# Minibinder variants against sulfur carrier protein ThiS

Target sequence: MQITLNGEPRQVNPGMTVAMLLEELSEATGRDPRGVAVERNLEIVPKSEHAFTVLEEGDRLELVQFVGGG

Starting binder sequence: SLTVEEALRIARELKEAVEKMSNKETYEKFDEIIETAKILAKEIGDPGVDKFVRKIAGMPDEDRKKTAKRMILGLLEFLEDVLEILLEALQ

The two are predicted to dock like this:
């Protein structure tokens, strides 16, 4: 199943949630999973909905990550 | 200027207030809430955070009408999380 993540195509397993995607990214980058905002198809997905939001084919996700300090 | 503790308190109080608003009320107060969010983003000082706040501030009016409460709550939750991370780093 293919989505777009920050403008780049990405393959994900069917049934993957936003929460699962963020956990994968946190593990891969070592970054704090809290400091992220998710926009799906131009709408923010509130944090309380991450575990319930199942990704669909062609979803466009934009992630905003706090990188810590400037 | 705000301390991180003061900024976090403001974010939490504003989030709690918006939780009690209807979508219509949030839409009507959208600019006021966004001005506060910009102040919080300035105190955080992260370019990605500032860019996100400004992206929401630039939402077309028709999109605001449909999703104001959900968008604003998502923004305030994000700012709260970032401020909590910053506060932990100070301790």

All structures and binding outcomes here are computed predictions, not measurements.

1. V82→L lowers predicted affinity relative to the starting design. Binder V82, in helix 4, rests against target F66. Leucine keeps the hydrophobic character but adds bulk, which may be too much for this spot. The variant cannot be placed reliably on the target, so its contacts offer no check on that idea, and the starting design remains the running best.

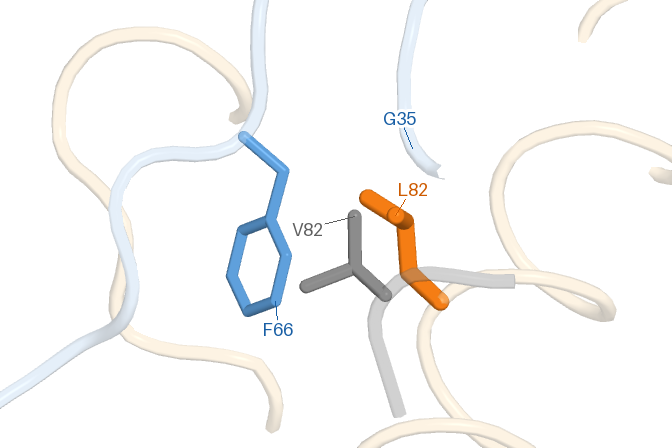
V82→L beside target G35 and F66, with the old side chain in gray, the new one in orange and target residues in blue. The close-ups each come from a single predicted structure, whose polar contacts are dashed; the discussion ignores those that don't recur across predictions.

2. D63→K raises predicted affinity sharply. The binder's aspartate in helix 4 has no lasting contact with the target, whereas lysine hydrogen-bonds to the backbone of target L42. Elsewhere, binder P47 settles against target V67, and binder D81 gains a hydrogen bond to the backbone of target G35. Replacing a negative charge with a positive one probably also suits a surface that carries target E39 and E43. This variant becomes the running best.

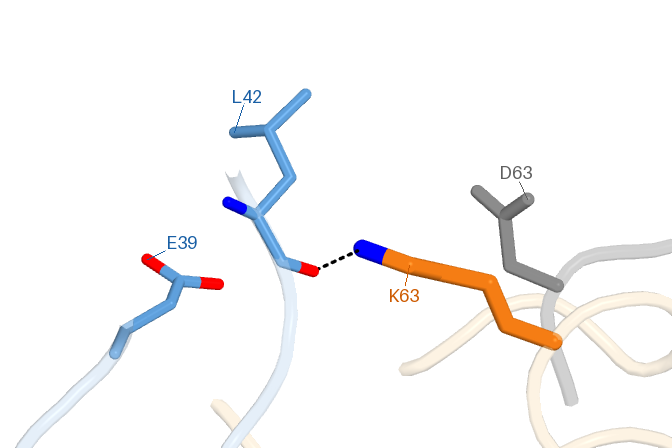
D63→K with target E39 and L42.

3. T67→Q/A89→R is predicted to be beneficial. Neither original helix 4 residue touches the target consistently. Binder Q67 now lies against target E43, binder R89 hydrogen-bonds to the backbone of target G68, and binder M59 picks up a contact with target I44. The longer side chains seem to bridge gaps that the short ones cannot, though their separate contributions are unknown. Both mutations are carried forward.

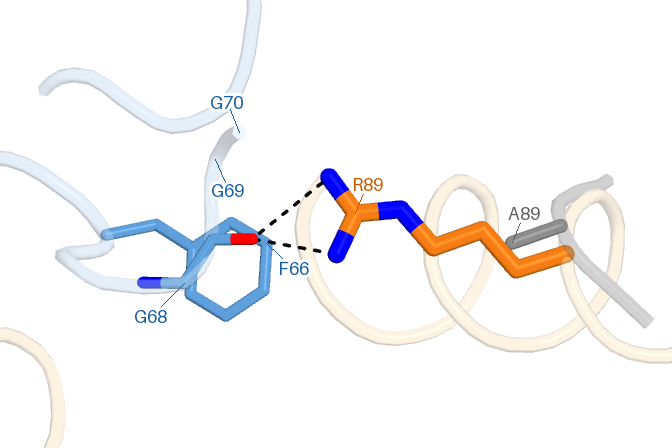
A89→R with target F66, G68, G69 and G70.

4. G74→L/R89→A is expected to reduce affinity greatly. Binder G74, in helix 4, only grazes target I44 and P46, and returning position 89 to alanine removes the side chain that reaches target G68. No dependable bound structure emerges for the variant. Leucine may crowd a place where the helix runs close to the target, but the loss cannot be assigned to either mutation alone. Neither is kept.

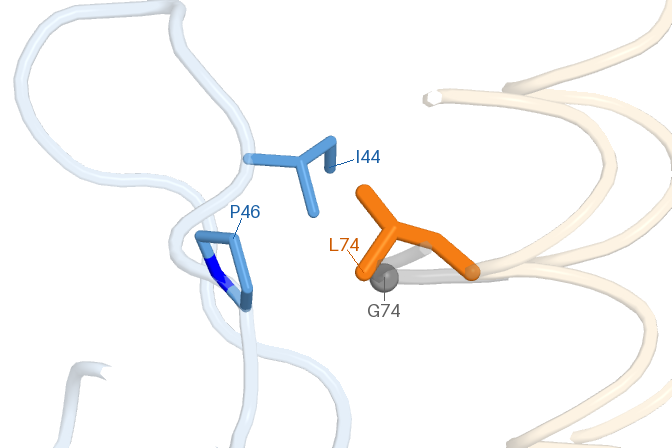
G74→L with target I44 and P46.

5. With F52→V, predicted affinity falls steeply. Binder F52, in helix 3, spans a hydrophobic patch formed by target A37, I44 and V64, while valine reaches only A37 and V64. Binder D46 also loses its hold on target V67 and G68. New contacts elsewhere, including one between the binder's own I44 and target F66, do not compensate. The large ring appears necessary to cover the patch, and F52 stays.

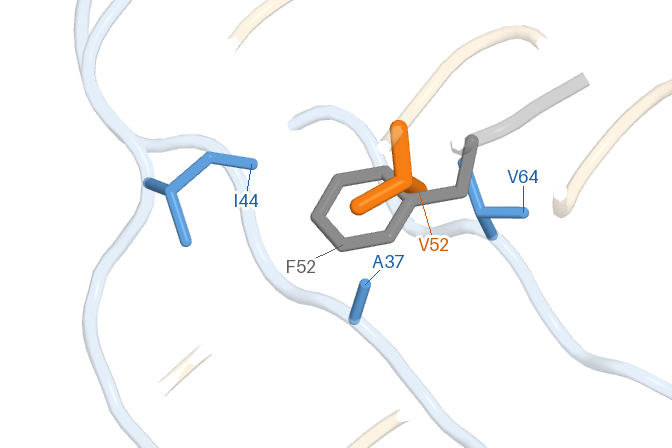
F52→V with target A37, I44 and V64.

6. R70→G/D81→Q is predicted to be strongly deleterious. Binder R70, in helix 4, forms salt bridges with target E43 and E49, hydrogen-bonds to the backbone of target I44 and leans on target P46. Glycine leaves almost none of this and may also weaken the helix. Further along it, binder Q81 keeps the aspartate's contacts with target R34, G35 and K47, apart from the salt bridge to K47. The contacts suggest that position 70 is the larger loss, although this pair does not isolate it. The running best is unchanged.

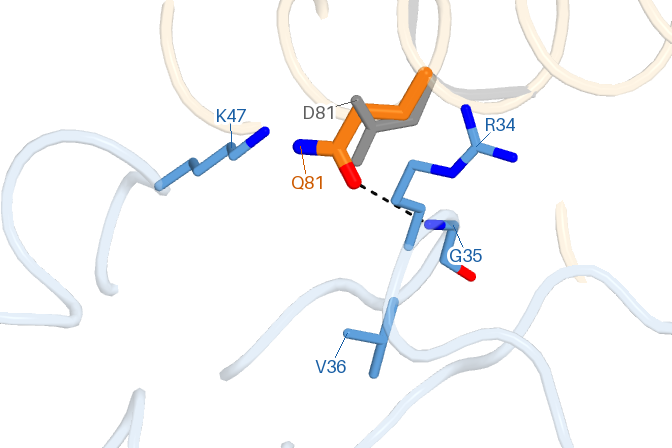
D81→Q with target R34, G35, V36 and K47.

7. I85→R gives much lower predicted affinity and is dropped. Binder I85, in helix 4, sits against target R34 and F66. Arginine retains both neighbors and adds a salt bridge to target D32 and a hydrogen bond to the backbone of target R34, but it also brings its positive charge close to that of R34. Repulsion and the loss of a compact hydrophobic partner for target F66 plausibly outweigh the added polar contacts.

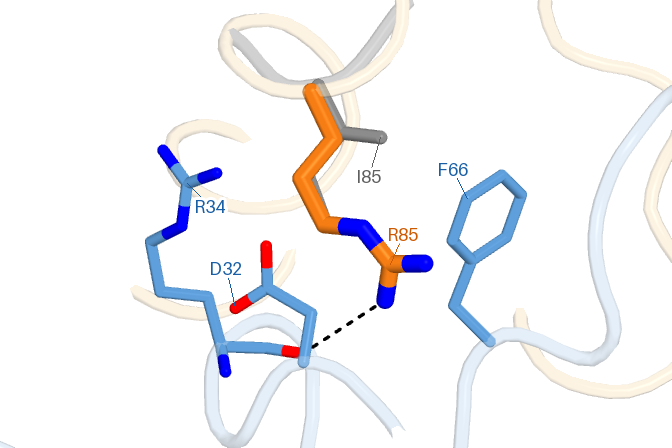
I85→R with target D32, R34 and F66.

8. E77→F is predicted to be roughly neutral. Binder E77, in helix 4, lies along target P46 and K47 and hydrogen-bonds to the K47 backbone. Phenylalanine gives up that bond but touches both residues and target S48, while binder L73 meets target P46. The extra packing may offset the missing hydrogen bond. The running best keeps E77.

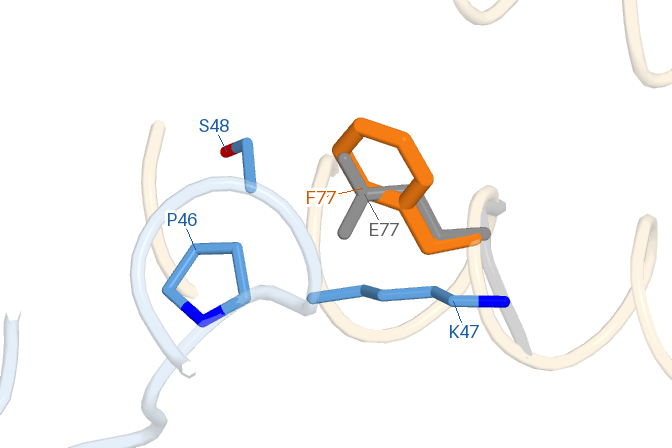
E77→F with target P46, K47 and S48.

9. For I56→F/E88→D, the predicted effect is strongly negative. Both binder positions keep their partners: residue 56 in helix 3 still touches target I44, and residue 88 in helix 4 still forms a salt bridge with target R34. Some contacts appear elsewhere, including a hydrogen bond from binder Q67 to target E43, but binder D46 loses its bonds to the backbone of target V67 and G68. The bulkier ring or the shorter acid may shift how the binder sits, and the two effects cannot be separated. Neither mutation is retained.

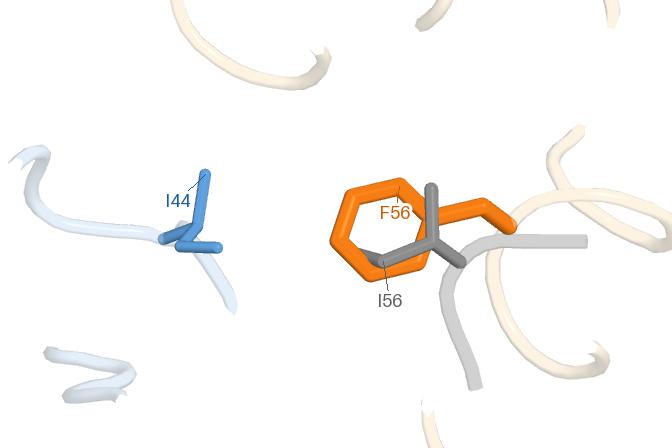
I56→F with target I44.

10. E77→N/I85→E causes a large fall in predicted affinity and is set aside. In the running best, binder E77 contacts target P46 and K47, and binder I85 contacts target R34 and F66. The variant's placement is too uncertain to show what replaces these contacts. Since position 77 tolerates phenylalanine and position 85 fares poorly with arginine, burying a charge beside target F66 is a reasonable suspect, but asparagine may contribute too.

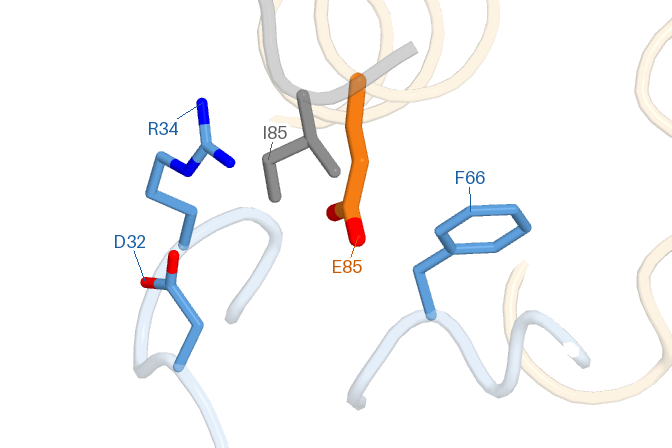
I85→E with target D32, R34 and F66.

11. D46→F is expected to reduce affinity. Binder D46 sits in a loop, where it touches target F66 and V67 and hydrogen-bonds to the backbone of V67 and G68 in the target's C-terminal tail. Phenylalanine contacts target F66 and G68, but those hydrogen bonds disappear, and binder P47 parts from target V67. The exposed backbone of the tail seems better served by a small polar partner than by an aromatic ring. D46 is retained.

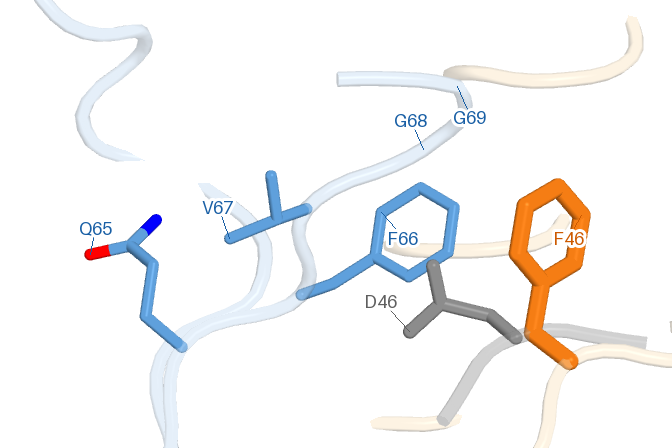
D46→F with target Q65, F66, V67, G68 and G69.

12. After G74→D, predicted affinity is far lower. Where the binder's glycine only brushes target I44 and P46, aspartate presses against P46. Surrounding links are lost: binder K63 to the backbone of target L42, binder R70 to target E43, and binder E77 to the backbone of target K47. A side chain here probably pushes helix 4 away from the target, which would also fit the leucine in variant 4. Glycine stays.

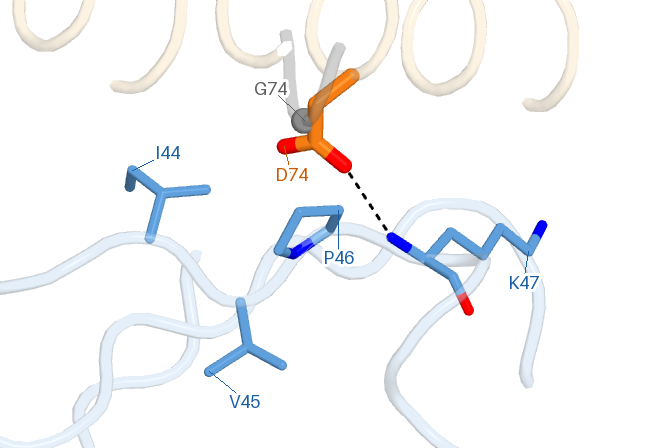
G74→D with target I44, V45, P46 and K47.

13. Q67→R has a strongly negative predicted effect and is not kept. Binder Q67 simply rests against target E43, whereas arginine forms a salt bridge with it. However, binder R70 loses its own bridge to that glutamate, and binder M59 leaves target I44. The new arginine appears to compete for a partner that is already engaged, disturbing an arrangement that glutamine leaves intact.

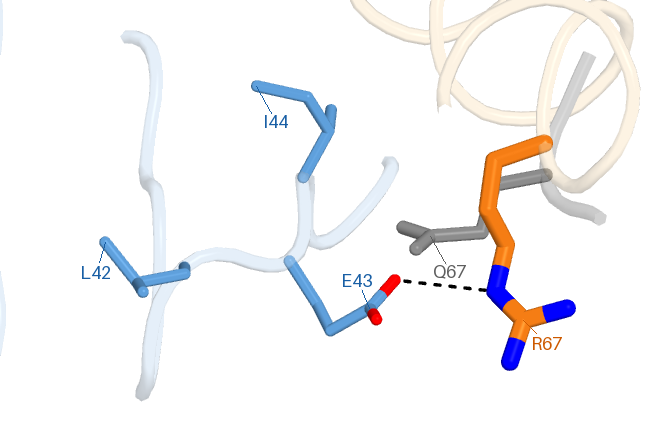
Q67→R with target L42, E43 and I44.

14. V82→M lowers predicted affinity sharply. Methionine still contacts target F66, as valine does, but binder D46 loses its packing on target V67 and its hydrogen bonds to the tail backbone. A longer side chain may displace target F66 and the tail that follows it. Together with the leucine in variant 1, this suggests that space at binder position 82 is limited, and valine remains.

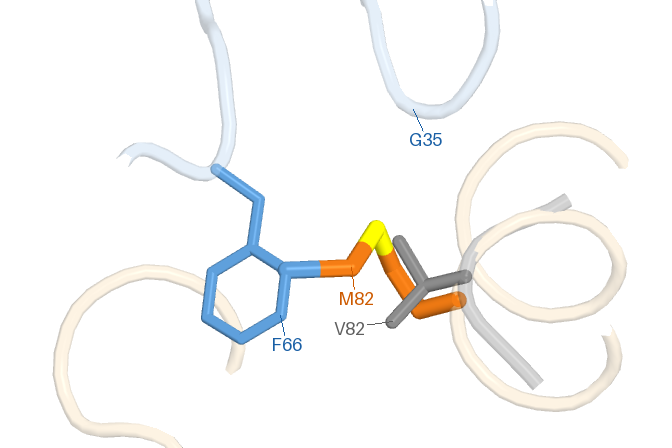
V82→M with target G35 and F66.

15. M71→Y is predicted to be highly deleterious. Binder M71, in helix 4, lies against target I44. Tyrosine keeps that contact and adds a hydrogen bond to target E43, but the salt bridge from binder R70 to E43 is lost, as are the contacts of binder M59 with target I44 and binder F78 with target Q65. The rigid ring may fit this crowded region less well than flexible methionine. The running best keeps M71.

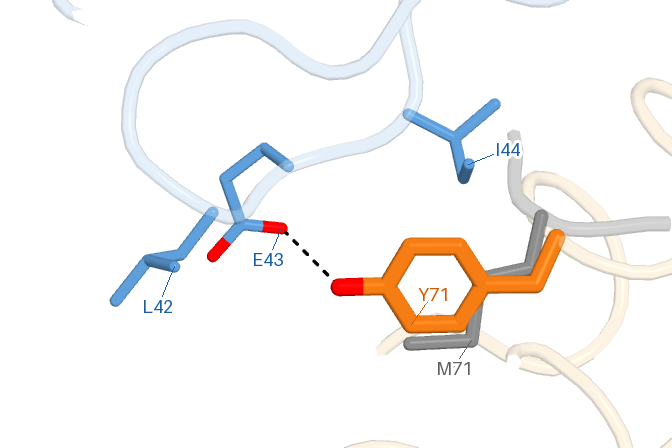
M71→Y with target L42, E43 and I44.

16. With Q67→R/D81→T, predicted affinity falls a long way. As in variant 13, binder R67 turns a simple contact with target E43 into a salt bridge, while binder R70 loses its bridge there. Binder T81 still touches target R34, exchanges the salt bridge to target K47 for a hydrogen bond, and no longer bonds to target G35. Q67→R alone already produces a large predicted loss, so the pair says little about threonine. Both are discarded.

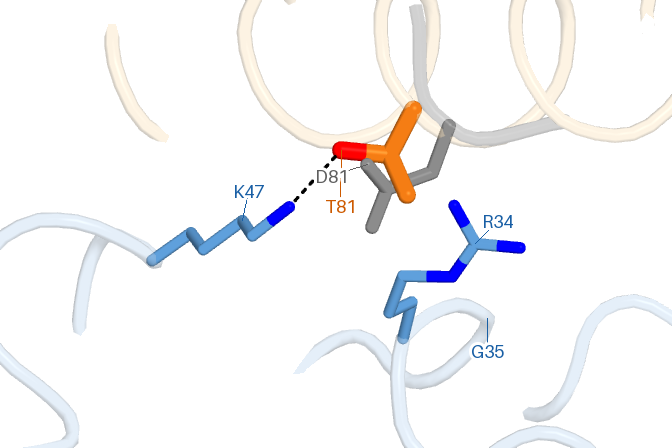
D81→T with target R34, G35 and K47.

17. F78→W is expected to reduce affinity severely. Binder F78, in helix 4, covers target G35, V36 and A37 and touches target Q65. Tryptophan covers the same stretch and reaches target V64 and F66 in place of Q65. Meanwhile, binder D81 loses its hydrogen bond to target G35, and binder M59 separates from target I44. The larger ring probably cannot lie here without moving its neighbors, and F78 is kept.

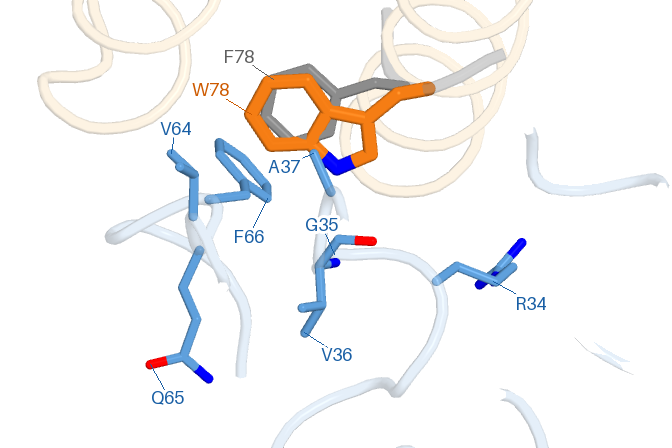
F78→W with target G35, V36, A37, V64, Q65 and F66.

18. With D81→G, predicted affinity rises. Binder D81, in helix 4, touches target R34, forms a salt bridge with target K47 and hydrogen-bonds to the backbone of target G35, while glycine hardly reaches R34 or K47. Around it, binder E84 gains a salt bridge to target R34, the backbone of binder E77 hydrogen-bonds to target K47, and binder L73 meets target P46, although binder F78 leaves target Q65. Removing the side chain may let the target's two basic residues find better partners and spare the cost of stripping water from a carboxylate. This variant becomes the running best.

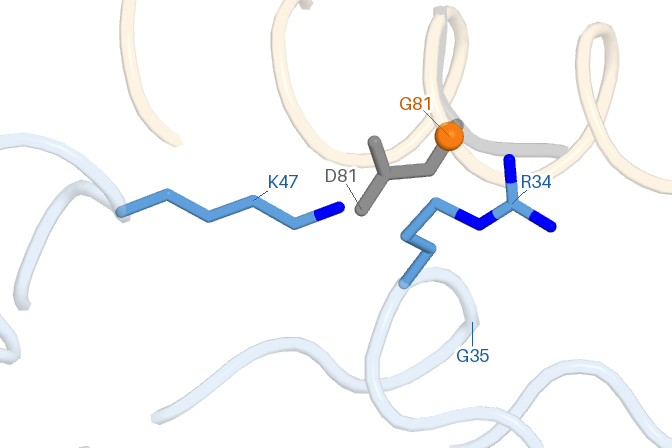
D81→G with target R34, G35 and K47.

19. R70→M has a negative predicted effect and is not adopted. Methionine preserves the binder's contact with target P46 but loses the salt bridges to target E43 and E49 and the hydrogen bond to the backbone of target I44. Binder E77 also slips off target P46. In line with variant 6, the charged, hydrogen-bonding tip of arginine seems to supply something that packing alone cannot.

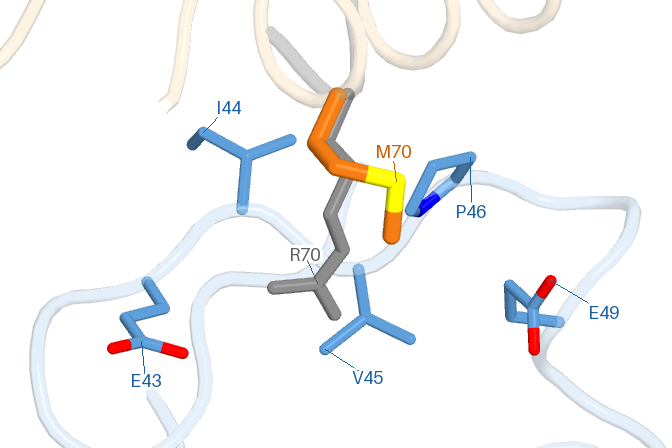
R70→M with target E43, I44, V45, P46 and E49.

The best design overall is variant 18, which carries D63→K/T67→Q/D81→G/A89→R. Its predicted affinity is far higher than that of the starting design, and its interface is modelled with confidence.

Final binder sequence: SLTVEEALRIARELKEAVEKMSNKETYEKFDEIIETAKILAKEIGDPGVDKFVRKIAGMPDEKRKKQAKRMILGLLEFLEGVLEILLERLQ

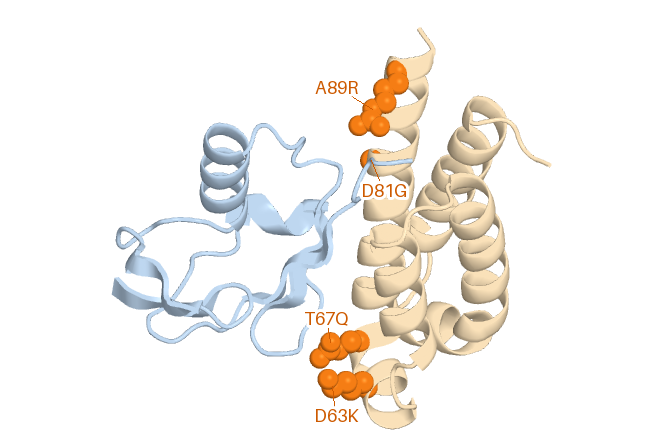
The whole final complex, with the target in pale blue, the binder in pale orange and the side chains that differ from the start as orange spheres.

Against ThiS, the predictions favor a hydrophobic center built from closely sized side chains. Binder F52 covers target A37, I44 and V64, and binder F78 lies over target G35, V36 and A37. Binder I56 and M59 add to the packing on target I44, while binder V82, I85 and L86 gather around target F66. Phenylalanine is preferred at binder positions 52 and 78, valine at 82 and an uncharged, branched residue at 85.

Around this center, the predictions favor polar residues matched to the target's charges and exposed backbone. Binder R70 pairs with target E43 and E49, binder K55 with target E39, and binder E84 and E88 with target R34, while binder D46 holds the backbone of the tail. Lysine is much preferred to aspartate at binder position 63, perhaps for its charge, since its hydrogen bond to target L42 is not a steady feature of the final model. Binder Q67 and R89 are favored as a pair, glycine does best among the residues tried at 74 and 81, and position 77 accepts either glutamate or phenylalanine.

The predictions argue against shrinking binder F52, adding bulk at binder positions 71, 74, 78 or 82, placing a charge at 85, removing the polar groups at 46 or 70, or giving binder R70 a rival for target E43. In these models, a new contact is seldom worth having if it displaces the ones around it.